Side-chain swaps in a nanobody directed at a Bacteroidota response regulator

The target was a response regulator from a Bacteroidota bacterium, possibly a single domain of it.

Target sequence: MKIMIVDDNAGMREMIRDIACRTSDEVVECSDGGTAVTEFGRFRPDTVLMDIEMKGMDGFTAAGHITNIDPAARIIFVTSHNTSAFRTKAKLLHVTGFVCKDRLSDLLTLLERTPSSTPSSEEERS

Starting nanobody, numbered sequentially along the chain: QVQLQESGGGLVQAGGSLRLSCAASGSISSNDIMGWYRQAPGKEREFVAAILSGGVTVYADSVKGRFTISRDNAKNTVYLQMNSLKPEDTAVYYCAVFDLSKYYKRYWGQGTQVTVSS

Predicted structure:
């Protein structure tokens, strides 16, 4: 999977990468919304993990620009603030998901990267 | 404001087992992420395992099925059970706490040496 991680905090970008990304993923990191918009056109990620509160261009504005470039873009907000106002604005942008930084395990579900296996790990036939 | 002390490292034969412990002191929340990283000589530090809020565990691909992370919230201690050890697992192992407060600081222990002989 091609994943873009956008957050102005380097430690947070590293944590997201450690938890949510596989070795087989191609990952690009951006520290601001403006760079994310520019890199989106060049990189064409399958999923954008986007912080909302950033200096300069915020995540809502960046998501709007990315959606104009590609209306099918998959954007998941990853934010420290879970307010009803933020969730309402995310819904209006029709983003793929909204994850709080204090519950990063929700990101695993949205990326279909469950932490435990089920009986479906049986050997395939044919 | 967080201090981390690792223990349980040592020398072990390939195929053997070790259990690492990391006692944390200071301001720690049950919502903070605790984990293990390792650094082999001449290589960059790499992620090994983490335990998230609610007990959700994540492992690097290289250790899945061999290593198990667990946490005792009452003791503020995280453990790493390492089974089926390989020479490639030889490294200094670092405990880490990722503080989910403002600025998302990560705190590191001093490390414990694990050496796996072939």
């Amino acid at each position: 999977m091609k994943i873009m991680i956008v957050d102005d905090n380097a430690g947070m970008r590293e944590m997201i990468r450690d938890i949510a990304c596989r070795t087989s993923d191609e990952v690009v990191e951006c520290s601001d919304g403006g760079t994310a918009v520019t890199e989106f056109g060049r990189f064409r990620p399958d999923t954008v993990l986007m912080d909302i509160e950033m200096k300069g261009m915020d995540g809502f504005t960046a998501a709007g620009h990315i959606t104009n470039i590609d209306p099918a873009a998959r954007i998941i907000f990853v934010t420290s603030h879970n307010t009803s106002a933020f969730r309402t604005k995310a819904k209006l942008l029709h983003v793929t998901g909204f994850v709080c930084k204090d519950r990063l395990s929700d990101l695993l579900t949205l990326l279909e990267r469950t932490p435990s296996s089920t009986p479906s790990s049986e050997e395939e036939r044919s | 404001q967080v201090q981390l002390q690792e223990s349980g490292g040592g020398l072990v034969q390939a195929g053997g087992s070790l259990r690492l412990s990391c006692a944390a002191s200071g301001s720690i929340s049950s919502n903070d992420i605790m984990g293990w990283y390792r650094q082999a000589p001449g290589k960059e530090r790499e992620f090994v395992a983490a335990i998230l809020s609610g007990g959700v565990t994540v492992y690097a691909d290289s250790v899945k099925g061999r290593f198990t992370i667990s946490r005792d919230n009452a003791k503020n201690t995280v453990y790493l059970q390492m089974n089926s050890l390989k020479p490639e697992d030889t490294a200094v192992y670092y405990c880490a706490v990722f503080d989910l407060s403002k600025y998302y600081k990560r705190y590191w222990g001093q490390g414990t040496q694990v050496t796996v002989s072939s």

All structures and binding outcomes below were computed predictions, not measurements.

1. The mutant carrying p.Ser53Tyr, p.Val58His and p.Phe98Tyr was predicted to destabilize the complex severely. In the starting nanobody, Ser53 in CDR2 grazed target Asp102, Val58 lay against target Ile19, and Phe98 in CDR3 covered target Gly11, Met12 and Met15. The mutant could not be placed reliably, so no swap could be singled out, and the parent sequence was kept.

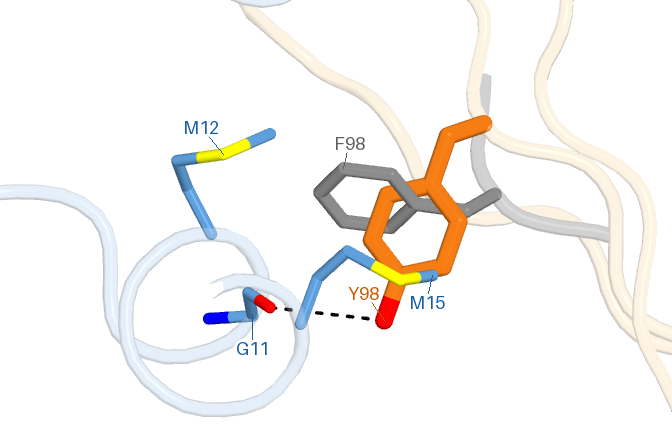
The p.Phe98Tyr swap beside target Gly11, Met12 and Met15, with the old side chain gray, the new one orange and target residues blue. Each close-up shows one of several predicted models, with close polar atoms joined by dashes; only those that persist from model to model count as bonds in the text.

2. The CDR2 swap p.Thr57Pro was expected to enhance affinity. Threonine had only brushed target Pro115, whereas proline rested against it, perhaps adding a small nonpolar contact while stiffening the binder's backbone. This mutant became the parent sequence.

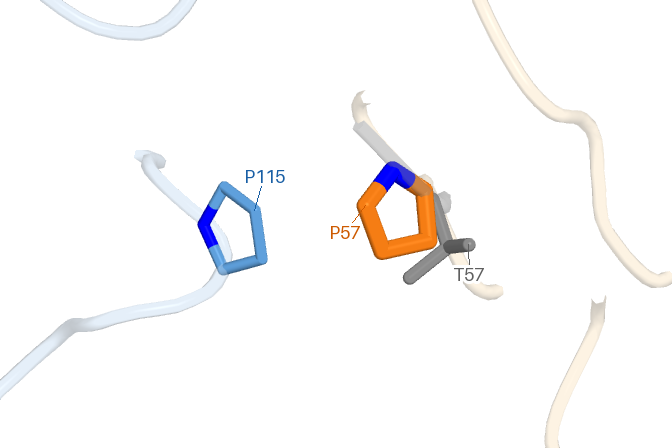
The p.Thr57Pro swap beside target Pro115.

3. With p.Val58Lys, p.Phe98Met and p.Arg106Tyr, predicted affinity was much lower. The swaps put a charge where valine had met target Ile19, removed the ring facing the target's methionines, and gave up a CDR3 salt bridge to target Asp18. No dependable binding geometry emerged to separate these effects, and none was carried forward.

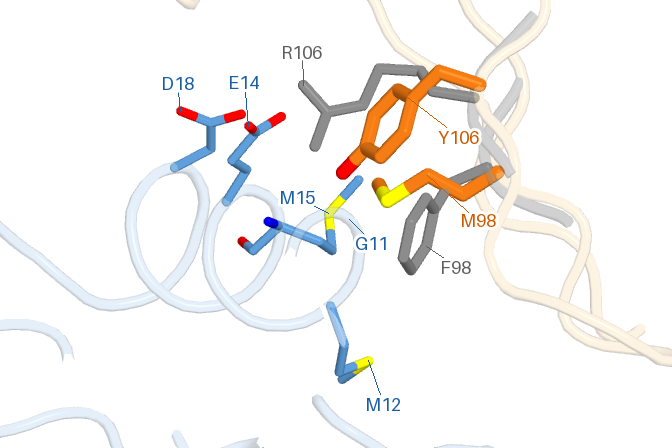
The p.Arg106Tyr and p.Phe98Met swaps, laid onto the earlier design's pose, with target Gly11, Met12, Glu14, Met15 and Asp18.

4. Together, p.Ser53Asp and p.Leu100Thr were predicted to stabilize the complex. Ser53 had hydrogen-bonded to the backbone of target Asp102. Asp53 instead lay against target Arg103 and Ser105, hydrogen-bonding to the backbone of Leu104 and Ser105 and to the Ser105 side chain. These residues lie where a loop enters a helix, a setting that often suits a carboxylate. In CDR3, Thr100 sat more closely on target Asp102 than leucine had. Binder Leu52 also reached target Leu108, while binder Tyr104 lost its packing against target Asn9. Both swaps entered the parent sequence.

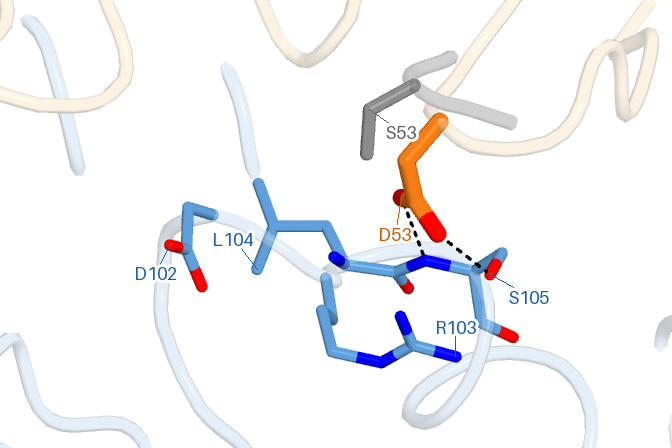
The p.Ser53Asp swap with target Asp102, Arg103, Leu104 and Ser105.

5. Combining p.Ile33Val, p.Thr100Ala and p.Arg106Phe left predicted affinity essentially unchanged. Val33 in CDR1 still met target Met15, but Ala100 only skimmed target Lys101 and Asp102. Phe106 exchanged salt bridges to target Glu14 and Asp18 for packing against Gly11, Glu14 and Met15. Elsewhere, binder Asn31 reached target Asp102, binder Asp53 paired with target Arg103, and binder Tyr104 left target Met12. Gains and losses may have cancelled, and the parent sequence stood.

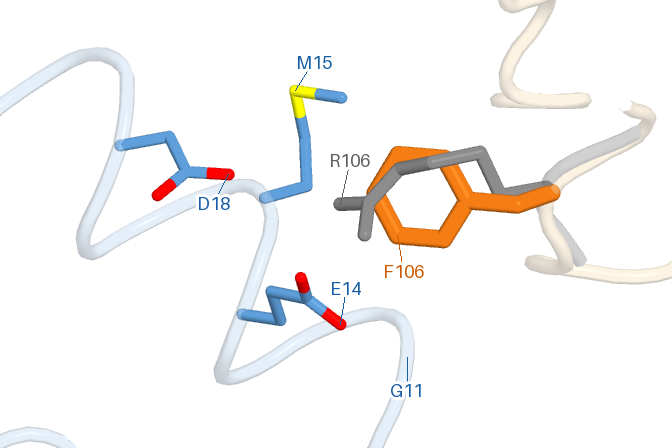
The p.Arg106Phe swap with target Gly11, Glu14, Met15 and Asp18.

6. The pair p.Phe98Thr and p.Arg106Lys was expected to hurt binding badly. The small, polar Thr98 kept target Met15 but lost Gly11 and Met12, and Lys106 bridged to target Glu14 but not Asp18. Binder Lys64 also came near the like-charged target Arg22. Any of these could have contributed, and the mutant was discarded.

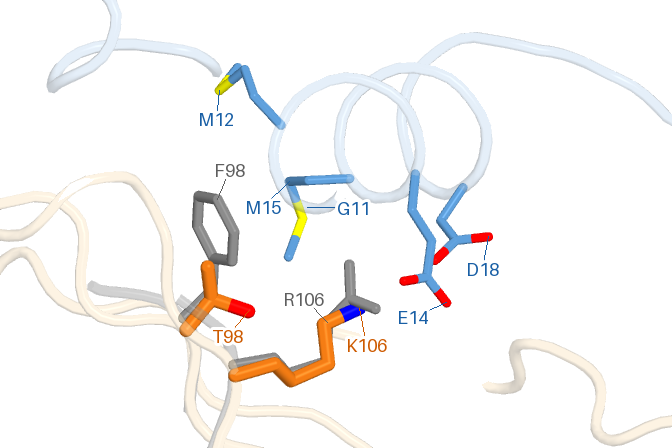
The p.Arg106Lys and p.Phe98Thr swaps with target Gly11, Met12, Glu14, Met15 and Asp18.

7. A mutant with p.Asp53Ser, p.Val56His and p.Phe98His was predicted to destabilize the complex greatly. It removed the carboxylate bonded to target Leu104 and Ser105, replaced the CDR2 valine lying on target Ser105 and Pro115, and set a polar ring at binder position 98. Its placement was too uncertain to reveal new contacts, and it was not retained.

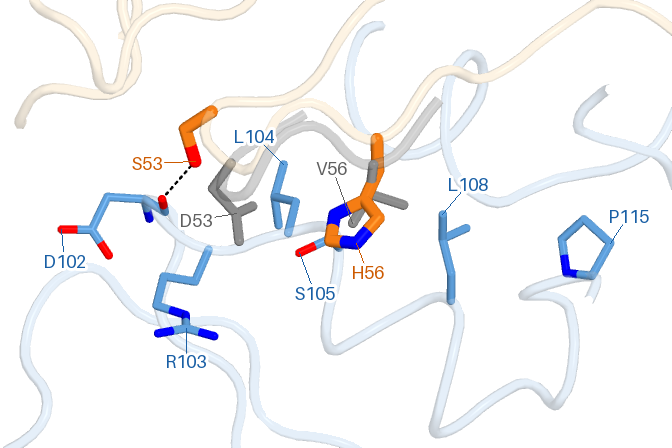
The p.Asp53Ser and p.Val56His swaps with target Asp102, Arg103, Leu104, Ser105, Leu108 and Pro115.

8. The swaps p.Ser30Ile and p.Pro57Thr were expected neither to help nor to hurt appreciably. Position 30 in CDR1 made no consistent contact with either side chain, and Thr57 lost the proline's hold on target Pro115. Binder Asn31 gained target Asp102 while binder Leu52 lost target Leu108. The proline thus seemed dispensable in this setting, although the parent sequence remained unchanged.

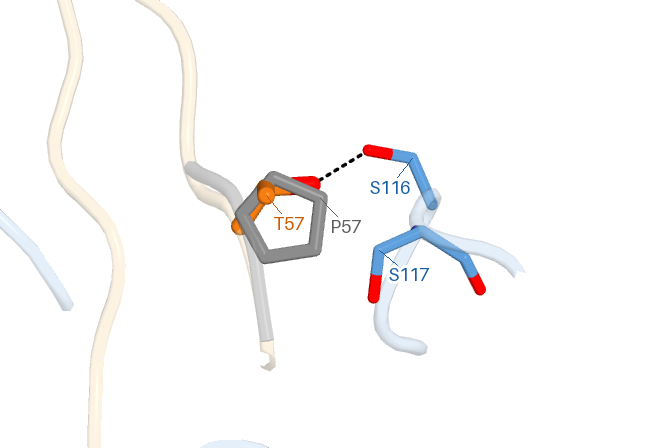
The p.Pro57Thr swap, with the old binder laid onto the new pose, near target Ser116 and Ser117.

9. On its own, p.Phe98Leu was expected to reduce affinity sharply. Leucine still touched target Met15 but no longer reached Gly11 or Met12. Hydrophobicity alone was apparently insufficient: a flat ring can lie over the opening left by a helical glycine and against the neighboring methionines. The parent sequence kept Phe98.

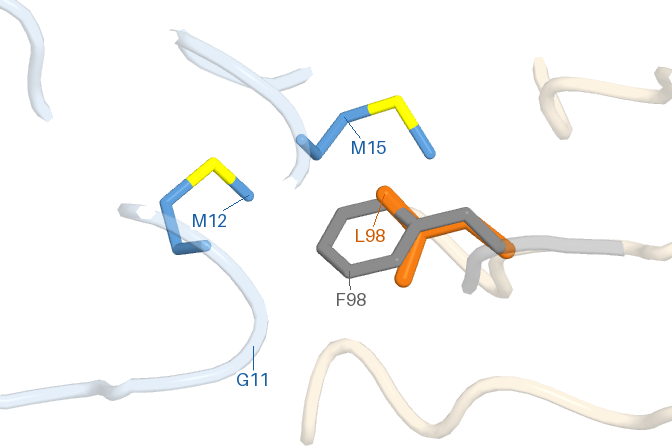
The p.Phe98Leu swap with target Gly11, Met12 and Met15.

10. Predicted affinity was far lower with p.Ile33Leu, p.Val56Tyr and p.Phe98Tyr. Leu33 preserved the contact with target Met15, and Tyr56 kept target Ser105 while trading Pro115 for Leu108. Tyr98, although aromatic, lost target Gly11 and Met12. Its hydroxyl may have fitted poorly there, but the accompanying swaps left this unproven. The mutant was set aside.

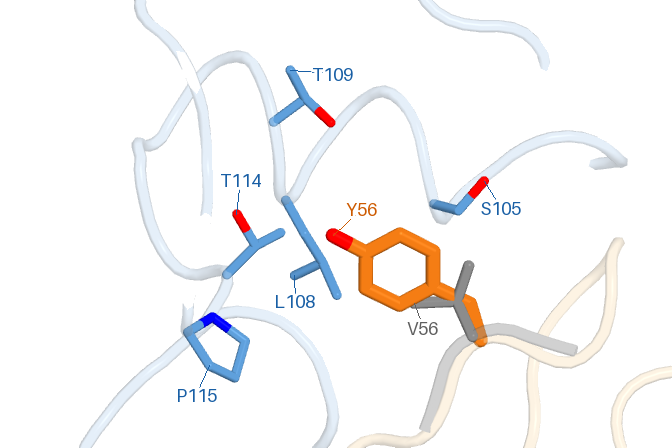
The p.Val56Tyr swap with target Ser105, Leu108, Thr109, Thr114 and Pro115.

11. Pairing p.Phe98Leu with p.Thr100Tyr was predicted to destabilize the complex strongly. Leu98 again reached only target Met15, while Tyr100 added target Lys101 to the existing Asp102 contact. Binder Arg106 lost its bridge to target Asp18 and hydrogen-bonded to the Gly11 backbone. The added ring evidently did not make up for the missing one, and neither swap was kept.

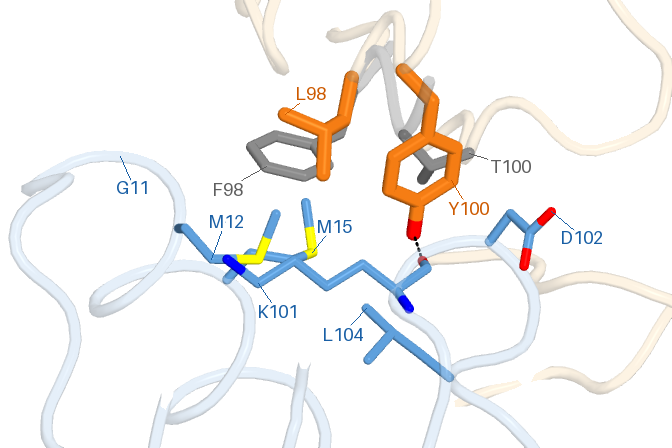
The p.Thr100Tyr and p.Phe98Leu swaps with target Gly11, Met12, Met15, Lys101, Asp102 and Leu104.

12. The CDR3 swap p.Lys102Arg made no real difference to predicted affinity. It preserved the positive charge, and neither side chain engaged the target consistently. The parent sequence retained lysine.

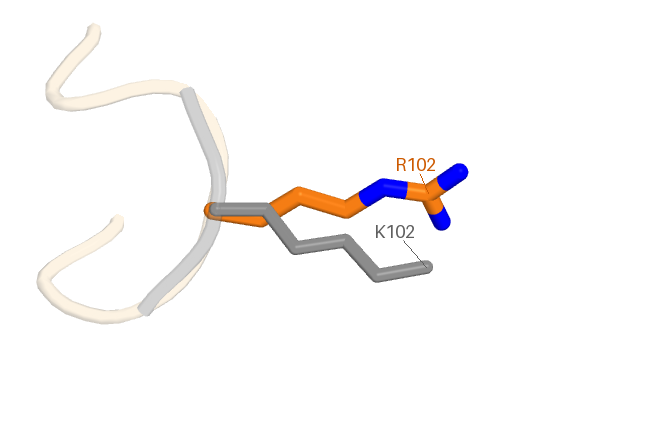
The p.Lys102Arg swap, with no target residue close enough to be drawn.

13. In CDR3, p.Tyr104Arg with p.Arg106Val was expected to reduce affinity. Tyr104 had rested on target Met12, Ser80 and Lys101. Arg104 met target Asn9 and Met12 and formed salt bridges with Asp7, Asp8 and Asp51, but sat near the positive Lys101. Val106 touched target Gly11 and lost the bridges to Glu14 and Asp18. Binder Phe98 slipped off target Gly11, binder Thr100 shifted from target Asp102 to Ser80 and Lys101, and binder Ile33 gained target Leu104. The new charge pairs apparently did not repay the disruption, and the mutant was dropped.

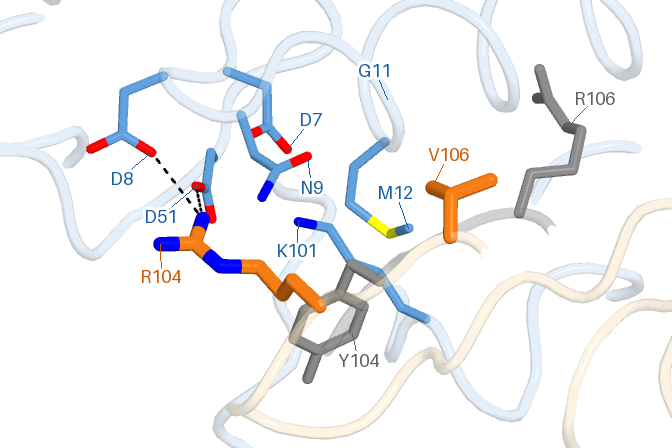
The p.Tyr104Arg and p.Arg106Val swaps with target Asp7, Asp8, Asn9, Gly11, Met12, Asp51 and Lys101.

14. The single swap p.Phe98Pro was expected to hurt binding severely. Proline held only target Met15, and the nanobody shifted, separating binder Ile33 from target Met15 and binder Thr100 from target Asp102. Backbone constraint may have compounded the loss of the aromatic ring. The swap was not adopted.

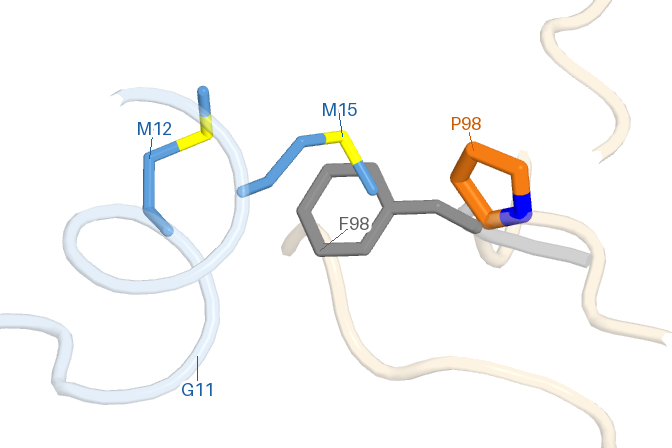
The p.Phe98Pro swap with target Gly11, Met12 and Met15.

15. With p.Asp53Gly alone, predicted affinity was lower. Glycine made only glancing contact with target Ser105, losing the packing against Arg103 and the hydrogen bonds to Leu104 and Ser105. This suggested that the aspartate contributed in its own right, and it stayed in the parent sequence.

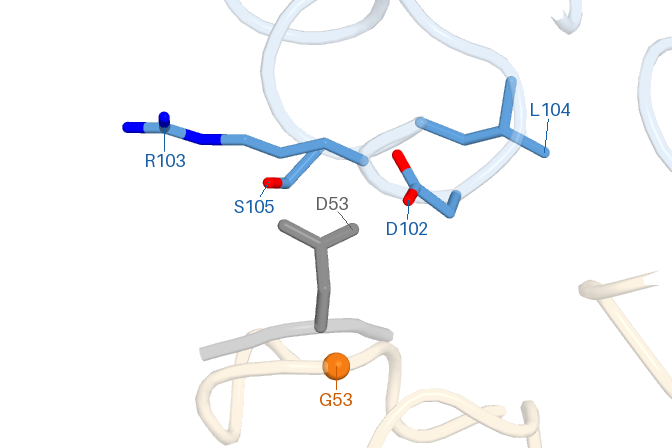
The p.Asp53Gly swap with target Asp102, Arg103, Leu104 and Ser105.

16. The combination p.Ile33Thr, p.Leu52Ile and p.Thr100Met was predicted to destabilize the complex markedly. Thr33 still met target Met15, though with a more polar side chain. Ile52 in CDR2 kept target Ile19 and Ser105 but exchanged Leu108 for Leu104. Met100 left target Asp102 and only grazed Met12, Lys101 and Leu104, while binder Tyr104 regained target Asn9. These modest changes did not clearly explain so large a decline. None was kept.

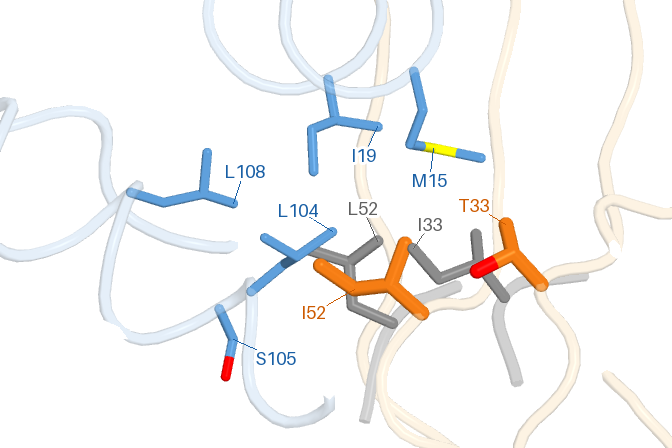
The p.Leu52Ile and p.Ile33Thr swaps with target Met15, Ile19, Leu104, Ser105 and Leu108.

17. Together, p.Ile33Val, p.Pro57Thr and p.Arg106Phe were expected to enhance affinity. Val33 maintained contact with target Met15, and Thr57 only brushed target Pro115. Phe106 replaced the salt bridges with packing on target Gly11, Glu14 and Met15, along the helix face also used by binder Phe98. Binder Asn31 gained target Asp102, and binder Tyr104 lost target Met12 but made a backbone hydrogen bond to Asn9. Mutant 5 had differed only at binder positions 57 and 100, so keeping Thr100 or restoring Thr57 may have tipped the balance. All three swaps were carried forward.

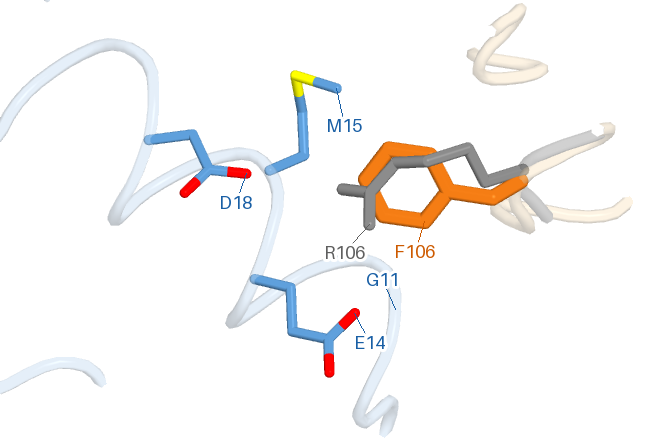
The p.Arg106Phe swap with target Gly11, Glu14, Met15 and Asp18.

Mutant 17 was the best design overall, with a confidently modelled interface and much higher predicted affinity than the starting nanobody. Its net swaps were p.Ile33Val, p.Ser53Asp, p.Leu100Thr and p.Arg106Phe.

Final nanobody: QVQLQESGGGLVQAGGSLRLSCAASGSISSNDVMGWYRQAPGKEREFVAAILDGGVTVYADSVKGRFTISRDNAKNTVYLQMNSLKPEDTAVYYCAVFDTSKYYKFYWGQGTQVTVSS

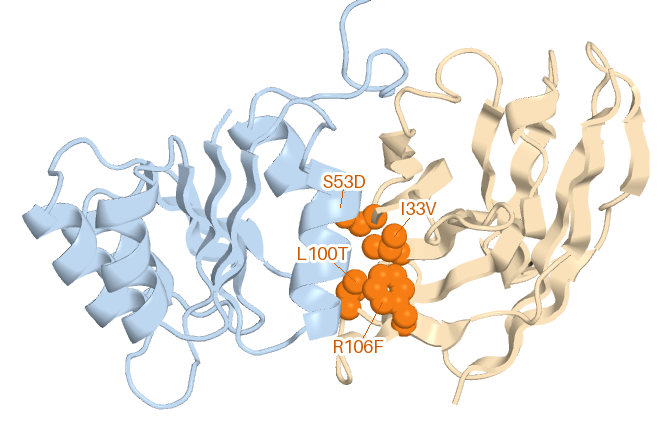
The whole final complex, with the target pale blue, the binder pale orange and side chains that differ from the start as orange spheres.

Above all, the predictions favored phenylalanine at binder position 98, covering target Gly11, Met12 and Met15. Every mutant that replaced it fared far worse, although only leucine and proline were tested alone. Small aliphatic Val33 and aromatic Phe106 suited the same target helix, and the salt bridges from binder position 106 proved dispensable. The other clear preference was aspartate at binder position 53, hydrogen-bonded to target Leu104 and Ser105.

Around these anchors, the favored design kept aliphatic Leu52, Val56 and Val58 against target Ile19, Leu104, Ser105, Leu108 and Pro115, small polar Thr100 on target Asp102, and Tyr104 on target Ser80 and Lys101. Support for these choices came only from combined swaps. Framework Tyr37 and Phe47 met target Asp18, and framework Asp61 bonded to target Thr23, but none was varied. Binder positions 30 and 102 appeared to matter little. The predictions argued against replacing Phe98 or stripping the side chain from Asp53 and, more tentatively, against bulky or charged residues at binder positions 56 and 58 or trading Tyr104 for new salt bridges.